User: What chemical problem does this site on the antibiotic biosynthesis monooxygenase of Fimbriiglobus ruber pose for an antibody Fv?

Target: MFVSGITATAEDGSIVGQGDPDAKATQALKNIEVDRHLDSHACHAEVIRYKIAEGWEPAFEDAYRQAQTYLAKLPHCLGYELTRCLKESNRYVLLIRWESVDGHMKGFRGSPAFQPFVALIAPFFKQIEEMEHYEPTGIELTKAA

Starting Fv: VH: EVQLVESGGGLIQPGGSLRLSCAASGFTLSKYYMSWVRQAPGKGLEWVSVIYTNGLTDYADSVKGRFTISRDNSKNTLYLQMSSLRAEDTAVYYCARYDETPIAYWGQGTMVTVSS VL: DIQMTQSPFTLSASVGDRVTITCRASQSFFSILNWYQQKPGKAPKLLIYAASNLQSGVPSRFSGSESGTDFTLTISSLQPEDFATYYCQQLDGSDNTFGQGTKVEIK

Model: The binder must cover a largely helical patch of aromatic and aliphatic side chains while accommodating the charged and polar groups among them. Every structure and binding effect here is computed, not measured. Numbering is sequential along each chain, and residues without a heavy-chain or light-chain label are the target's. Each round is compared with the parent, the best design so far.

User: Heavy-chain Y59 grazes K126, and light-chain I32 rests on F114 and V118. By your best estimate, does heavy-chain Y59L with light-chain I32H strengthen, weaken or preserve binding?

Model: Weakens it greatly, by this estimate. The leucine makes no lasting contact. The histidine keeps F114, leaves V118 and hydrogen-bonds to the R109 backbone as the pose shifts. A polar ring may suit this greasy spot poorly.

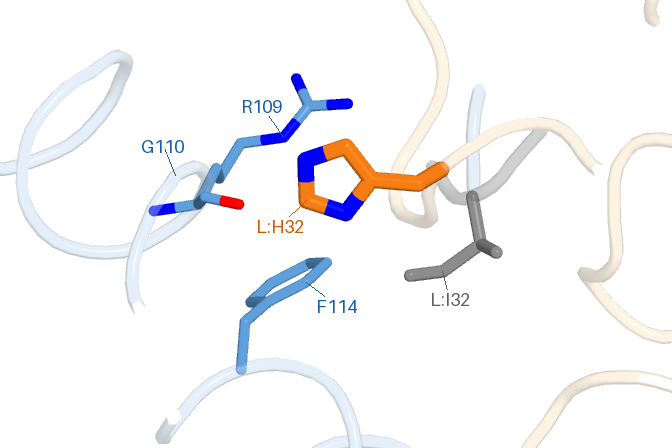
Light-chain I32H near R109, G110 and F114, with the old binder overlaid on the new pose, the old side chain gray, the new orange and target residues blue. In every panel, a dashed line is a polar contact in that particular model; the discussion ignores those that don't recur across predictions.

User: Light-chain F29 nestles among E46, I48, I96, W98, H104, F108, F117 and M131, while light-chain I32 covers F114 and V118. How's binding affected by light-chain F29W/I32Y?

Model: Very negatively, the prediction says. The tryptophan reaches only M131 and H133, and the tyrosine trades V118 for a hydrogen bond to Q115. Either ring may be too bulky.

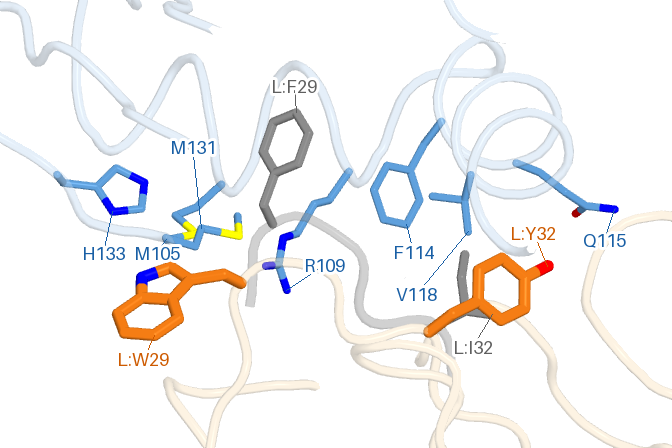
Light-chain F29W/I32Y near F114, Q115, M131 and H133.

User: Heavy-chain E100 hydrogen-bonds to Q115 and touches P116 and A119; heavy-chain P102 skims Q115. What's heavy-chain E100V/P102T likely to do to binding?

Model: Likely diminish it. The valine touches only Q115, with no hydrogen bond, and the threonine finds no steady partner. Lost reach may explain it, as may a loop loosened without proline.

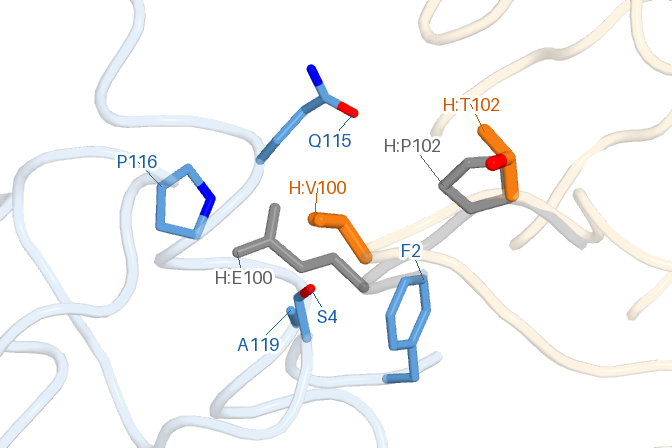
Heavy-chain E100V/P102T near Q115, P116 and A119.

User: Heavy-chain N54 touches W56, and light-chain F29 occupies its largely hydrophobic pocket. Predict the consequence of heavy-chain N54I with light-chain F29D for target engagement.

Model: Probably stronger engagement, and this becomes the parent. The isoleucine spans W56, P123 and F124, plausibly a better match for that nonpolar surface. The aspartate gives up much packing and sits near the like-charged E46, but hydrogen-bonds to H133 and, through its backbone, R109. Neither edit can be credited alone.

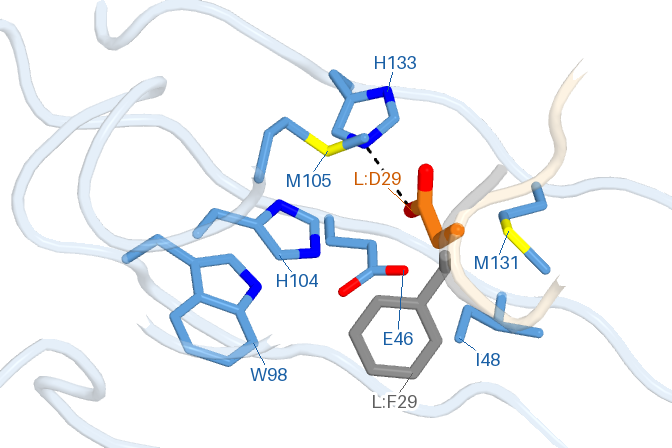
Light-chain F29D near E46, H104, M131 and H133.

User: Heavy-chain E100 now touches P116 and A119, and light-chain F30 contacts I48, F117, V118, I121, F125, I128 and M131. Suppose heavy-chain E100Y and light-chain F30V are introduced. What happens to binding?

Model: It probably weakens sharply. The tyrosine adds Q115, but the valine merely brushes R109 and the pose shifts. Emptying the phenylalanine's hydrophobic pocket is the likelier cause.

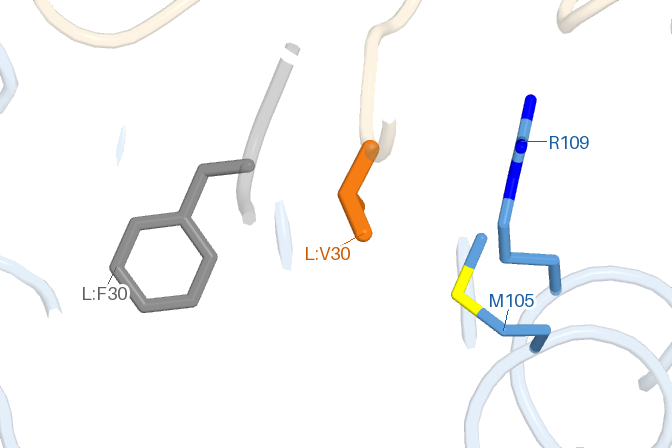
Light-chain F30V near M105 and R109, with the old binder overlaid on the new pose.

User: Heavy-chain L56 lies against W56 and P123; heavy-chain T101 hydrogen-bonds to Q115 and touches V118 and A119. Do you estimate that heavy-chain L56F/T101I strengthens, weakens or preserves binding?

Model: Weakens it, by this estimate. The phenylalanine loses P123, and the isoleucine, lacking a hydroxyl, loses Q115. Extra hydrophobicity apparently cannot replace those contacts.

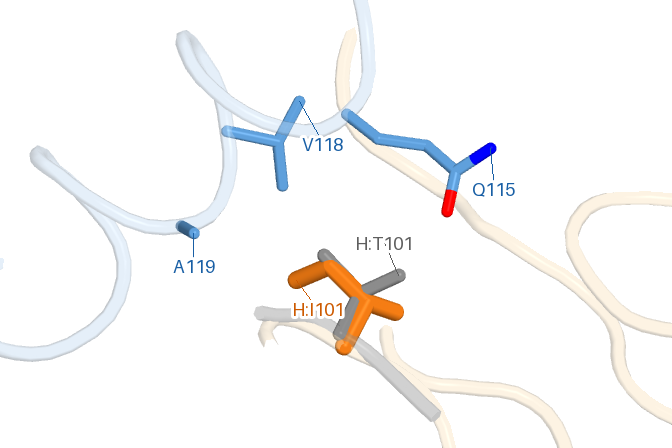
Heavy-chain T101I near Q115, V118 and A119.

User: Heavy-chain Y52 covers A122 and P123, and light-chain I32 still meets F114 and V118. How's binding affected by heavy-chain Y52L with light-chain I32F?

Model: Very negatively, as modelled. No reliable pose emerges, so contacts cannot explain it. Each ring tried at light-chain 32 accompanies a large loss, suggesting limited room, though always alongside another edit.

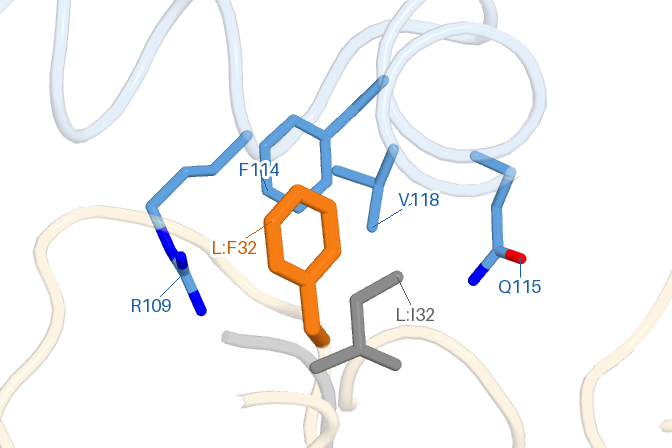
Light-chain I32F near R109, F114, Q115 and V118, with the variant overlaid on the parent's pose.

User: Light-chain F30 fills the pocket around F117, and the backbone of light-chain S31 hydrogen-bonds to R109. What's light-chain F30Y/S31T likely to do?

Model: Likely nothing much, so the parent stays. The pose shifts, but the tyrosine keeps most pocket contacts and hydrogen-bonds to E46, while the threonine retains the backbone bond. Keeping an aromatic ring seems sufficient here.

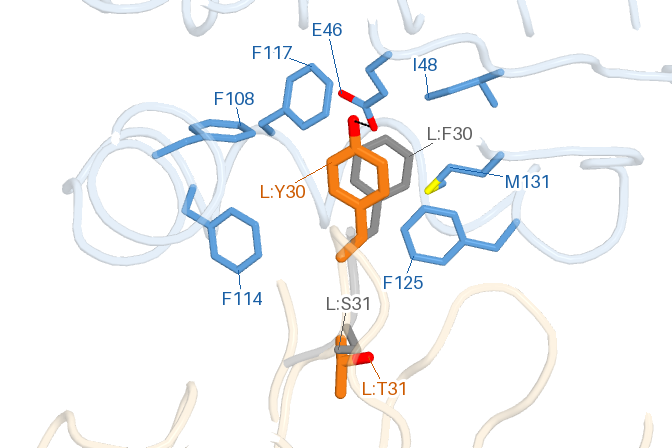
Light-chain F30Y/S31T near E46, I48, F117, F125 and M131.

User: Heavy-chain I54 spans W56, P123 and F124, and light-chain S31 bonds to R109. Predict the consequence of heavy-chain I54V with light-chain S31D.

Model: Probably much weaker engagement. The valine cedes F124 to heavy-chain L56, and the aspartate keeps the backbone bond. Farther off, heavy-chain E100 loses its packing and heavy-chain T101 its hydrogen bond. The small local changes do not readily explain so large a drop.

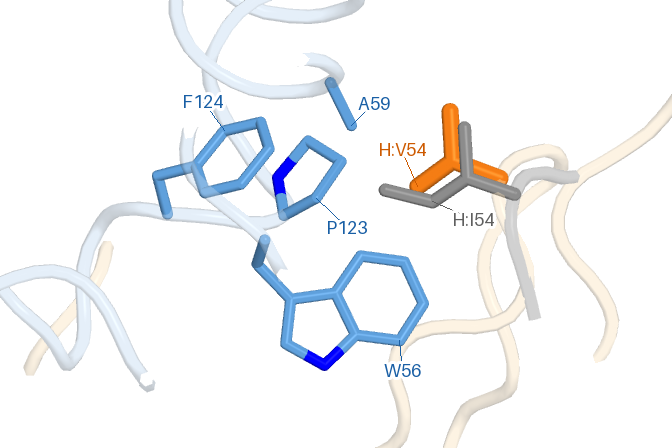
Heavy-chain I54V near W56, A59, P123 and F124.

User: Heavy-chain E100 touches P116 and A119; light-chain D29 meets E46, H104 and M131 and bonds to R109 and H133. Suppose heavy-chain E100W and light-chain D29Q are introduced. What happens?

Model: Probably little change at all, and neither is kept. The tryptophan adds Q115 and L120. The glutamine removes the charge conflict and hydrogen-bonds to E46 and H104 instead of H133. Losses elsewhere, including light-chain F30's contact with I128, may offset these gains.

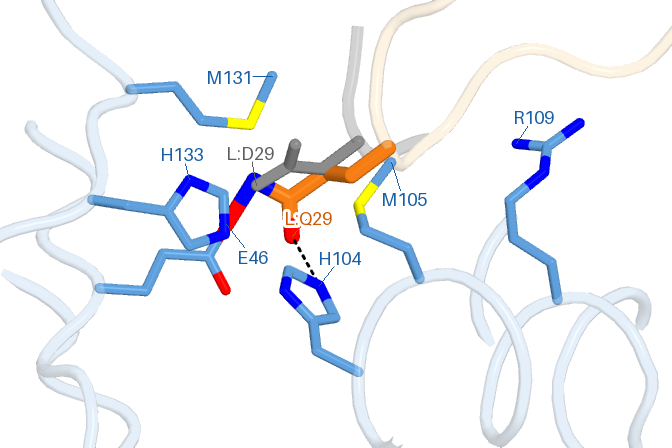
Light-chain D29Q near E46, H104, R109 and H133.

User: Light-chain D29 has those same contacts, and light-chain D92 grazes F125. Does light-chain D29Q/D92A strengthen, weaken or preserve binding?

Model: Preserves it, by this estimate, leaving the parent in place. The glutamine again bonds to E46 and H104, and the alanine hardly reaches F125. Neither negative charge appears essential.

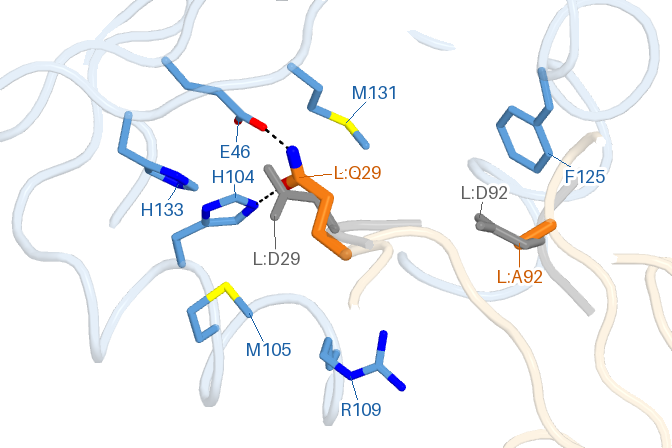
Light-chain D29Q/D92A near E46, H104, M105 and F125.

User: Heavy-chain I54 covers W56, P123 and F124, and heavy-chain E100 meets P116 and A119. How's binding affected by heavy-chain I54P/E100G?

Model: Negatively, in the prediction. The proline keeps only W56, the glycine makes glancing contact, and heavy-chain T101 loses its bond to Q115. Reduced packing and altered backbone flexibility could both contribute.

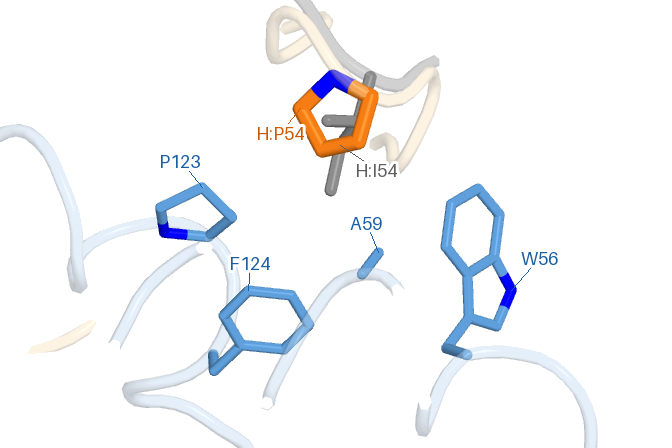
Heavy-chain I54P near W56, A59, P123 and F124.

User: Light-chain Y49, in the framework, leans on Q115, and light-chain D92 skims F125. What's light-chain Y49W/D92I likely to do?

Model: Likely nothing, so the parent stands. The tryptophan still leans on Q115 and the isoleucine only skims F125, so the added bulk seems to find no new surface.

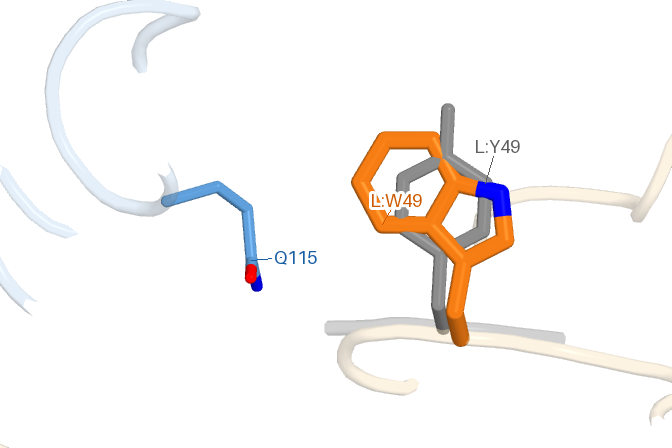
Light-chain Y49W beside Q115.

User: Light-chain D92 and light-chain G93 both scarcely reach F125. Predict the consequence of light-chain D92F/G93I.

Model: Probably stronger engagement, making this the parent. The phenylalanine settles against V118, A122 and F125, while the isoleucine stays peripheral. Heavy-chain E100 loses A119 and heavy-chain T101 loses V118. The ring plausibly reaches nonpolar surface that alanine and isoleucine miss, though its effect is not isolated.

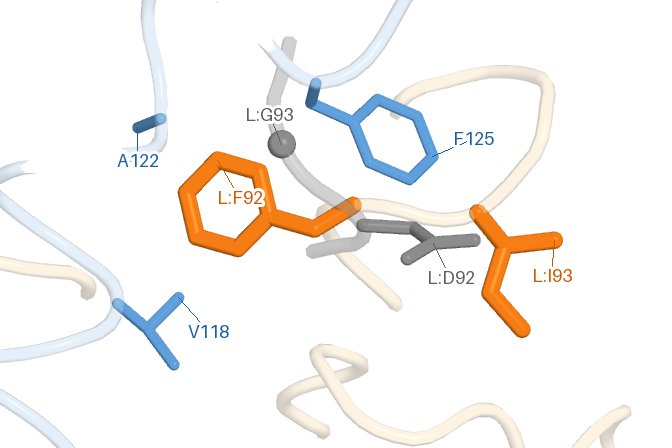
Light-chain D92F/G93I near V118, A122 and F125.

User: Heavy-chain L56 touches W56 and P123, while light-chain L91 has no stable target contact. Suppose heavy-chain L56I and light-chain L91F are introduced. What happens to binding?

Model: Probably little change, and neither is kept. The isoleucine adds F124, and the phenylalanine meets V118 and A122. The parent already contacts all three, which may limit the benefit.

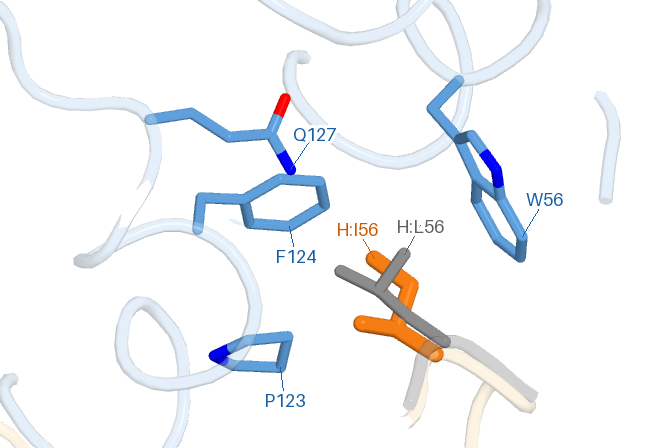
Heavy-chain L56I near W56, P123, F124 and Q127.

User: Which design comes out best?

Model: The best predicted binder carries heavy-chain N54I and light-chain F29D/D92F/G93I: VH: EVQLVESGGGLIQPGGSLRLSCAASGFTLSKYYMSWVRQAPGKGLEWVSVIYTIGLTDYADSVKGRFTISRDNSKNTLYLQMSSLRAEDTAVYYCARYDETPIAYWGQGTMVTVSS VL: DIQMTQSPFTLSASVGDRVTITCRASQSDFSILNWYQQKPGKAPKLLIYAASNLQSGVPSRFSGSESGTDFTLTISSLQPEDFATYYCQQLFISDNTFGQGTKVEIK

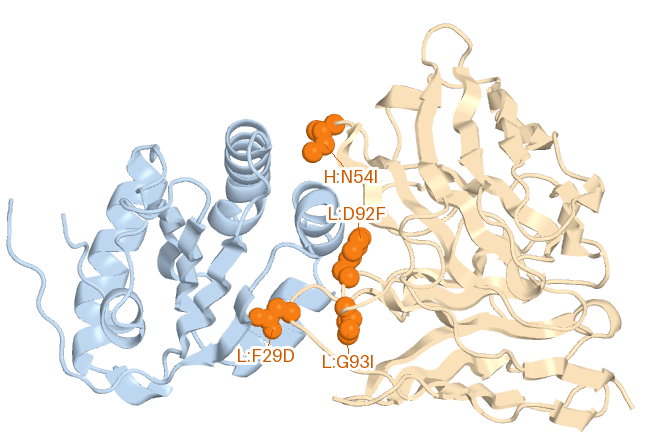
The final complex, with the target pale blue, the binder pale orange and side chains that differ from the start as orange spheres.

User: What does this target want from a binder?

Model: With the caution that every edit comes paired, the predictions favor an aromatic ring at light-chain 30 for the pocket around I48 and F117, phenylalanine at light-chain 92 against V118, A122 and F125, and isoleucine at heavy-chain 54 across W56, P123 and F124. For polar partners, they favor aspartate or glutamine at light-chain 29 and heavy-chain T101's hydroxyl for Q115. Heavy-chain Y33 and heavy-chain Y52 remain against P123, and heavy-chain D58 and light-chain D95 form salt bridges with K126.

The predictions disfavor rings at light-chain 32 and shrinking light-chain 30, heavy-chain 54 or heavy-chain 100. Added bulk on surface already covered seems to bring little.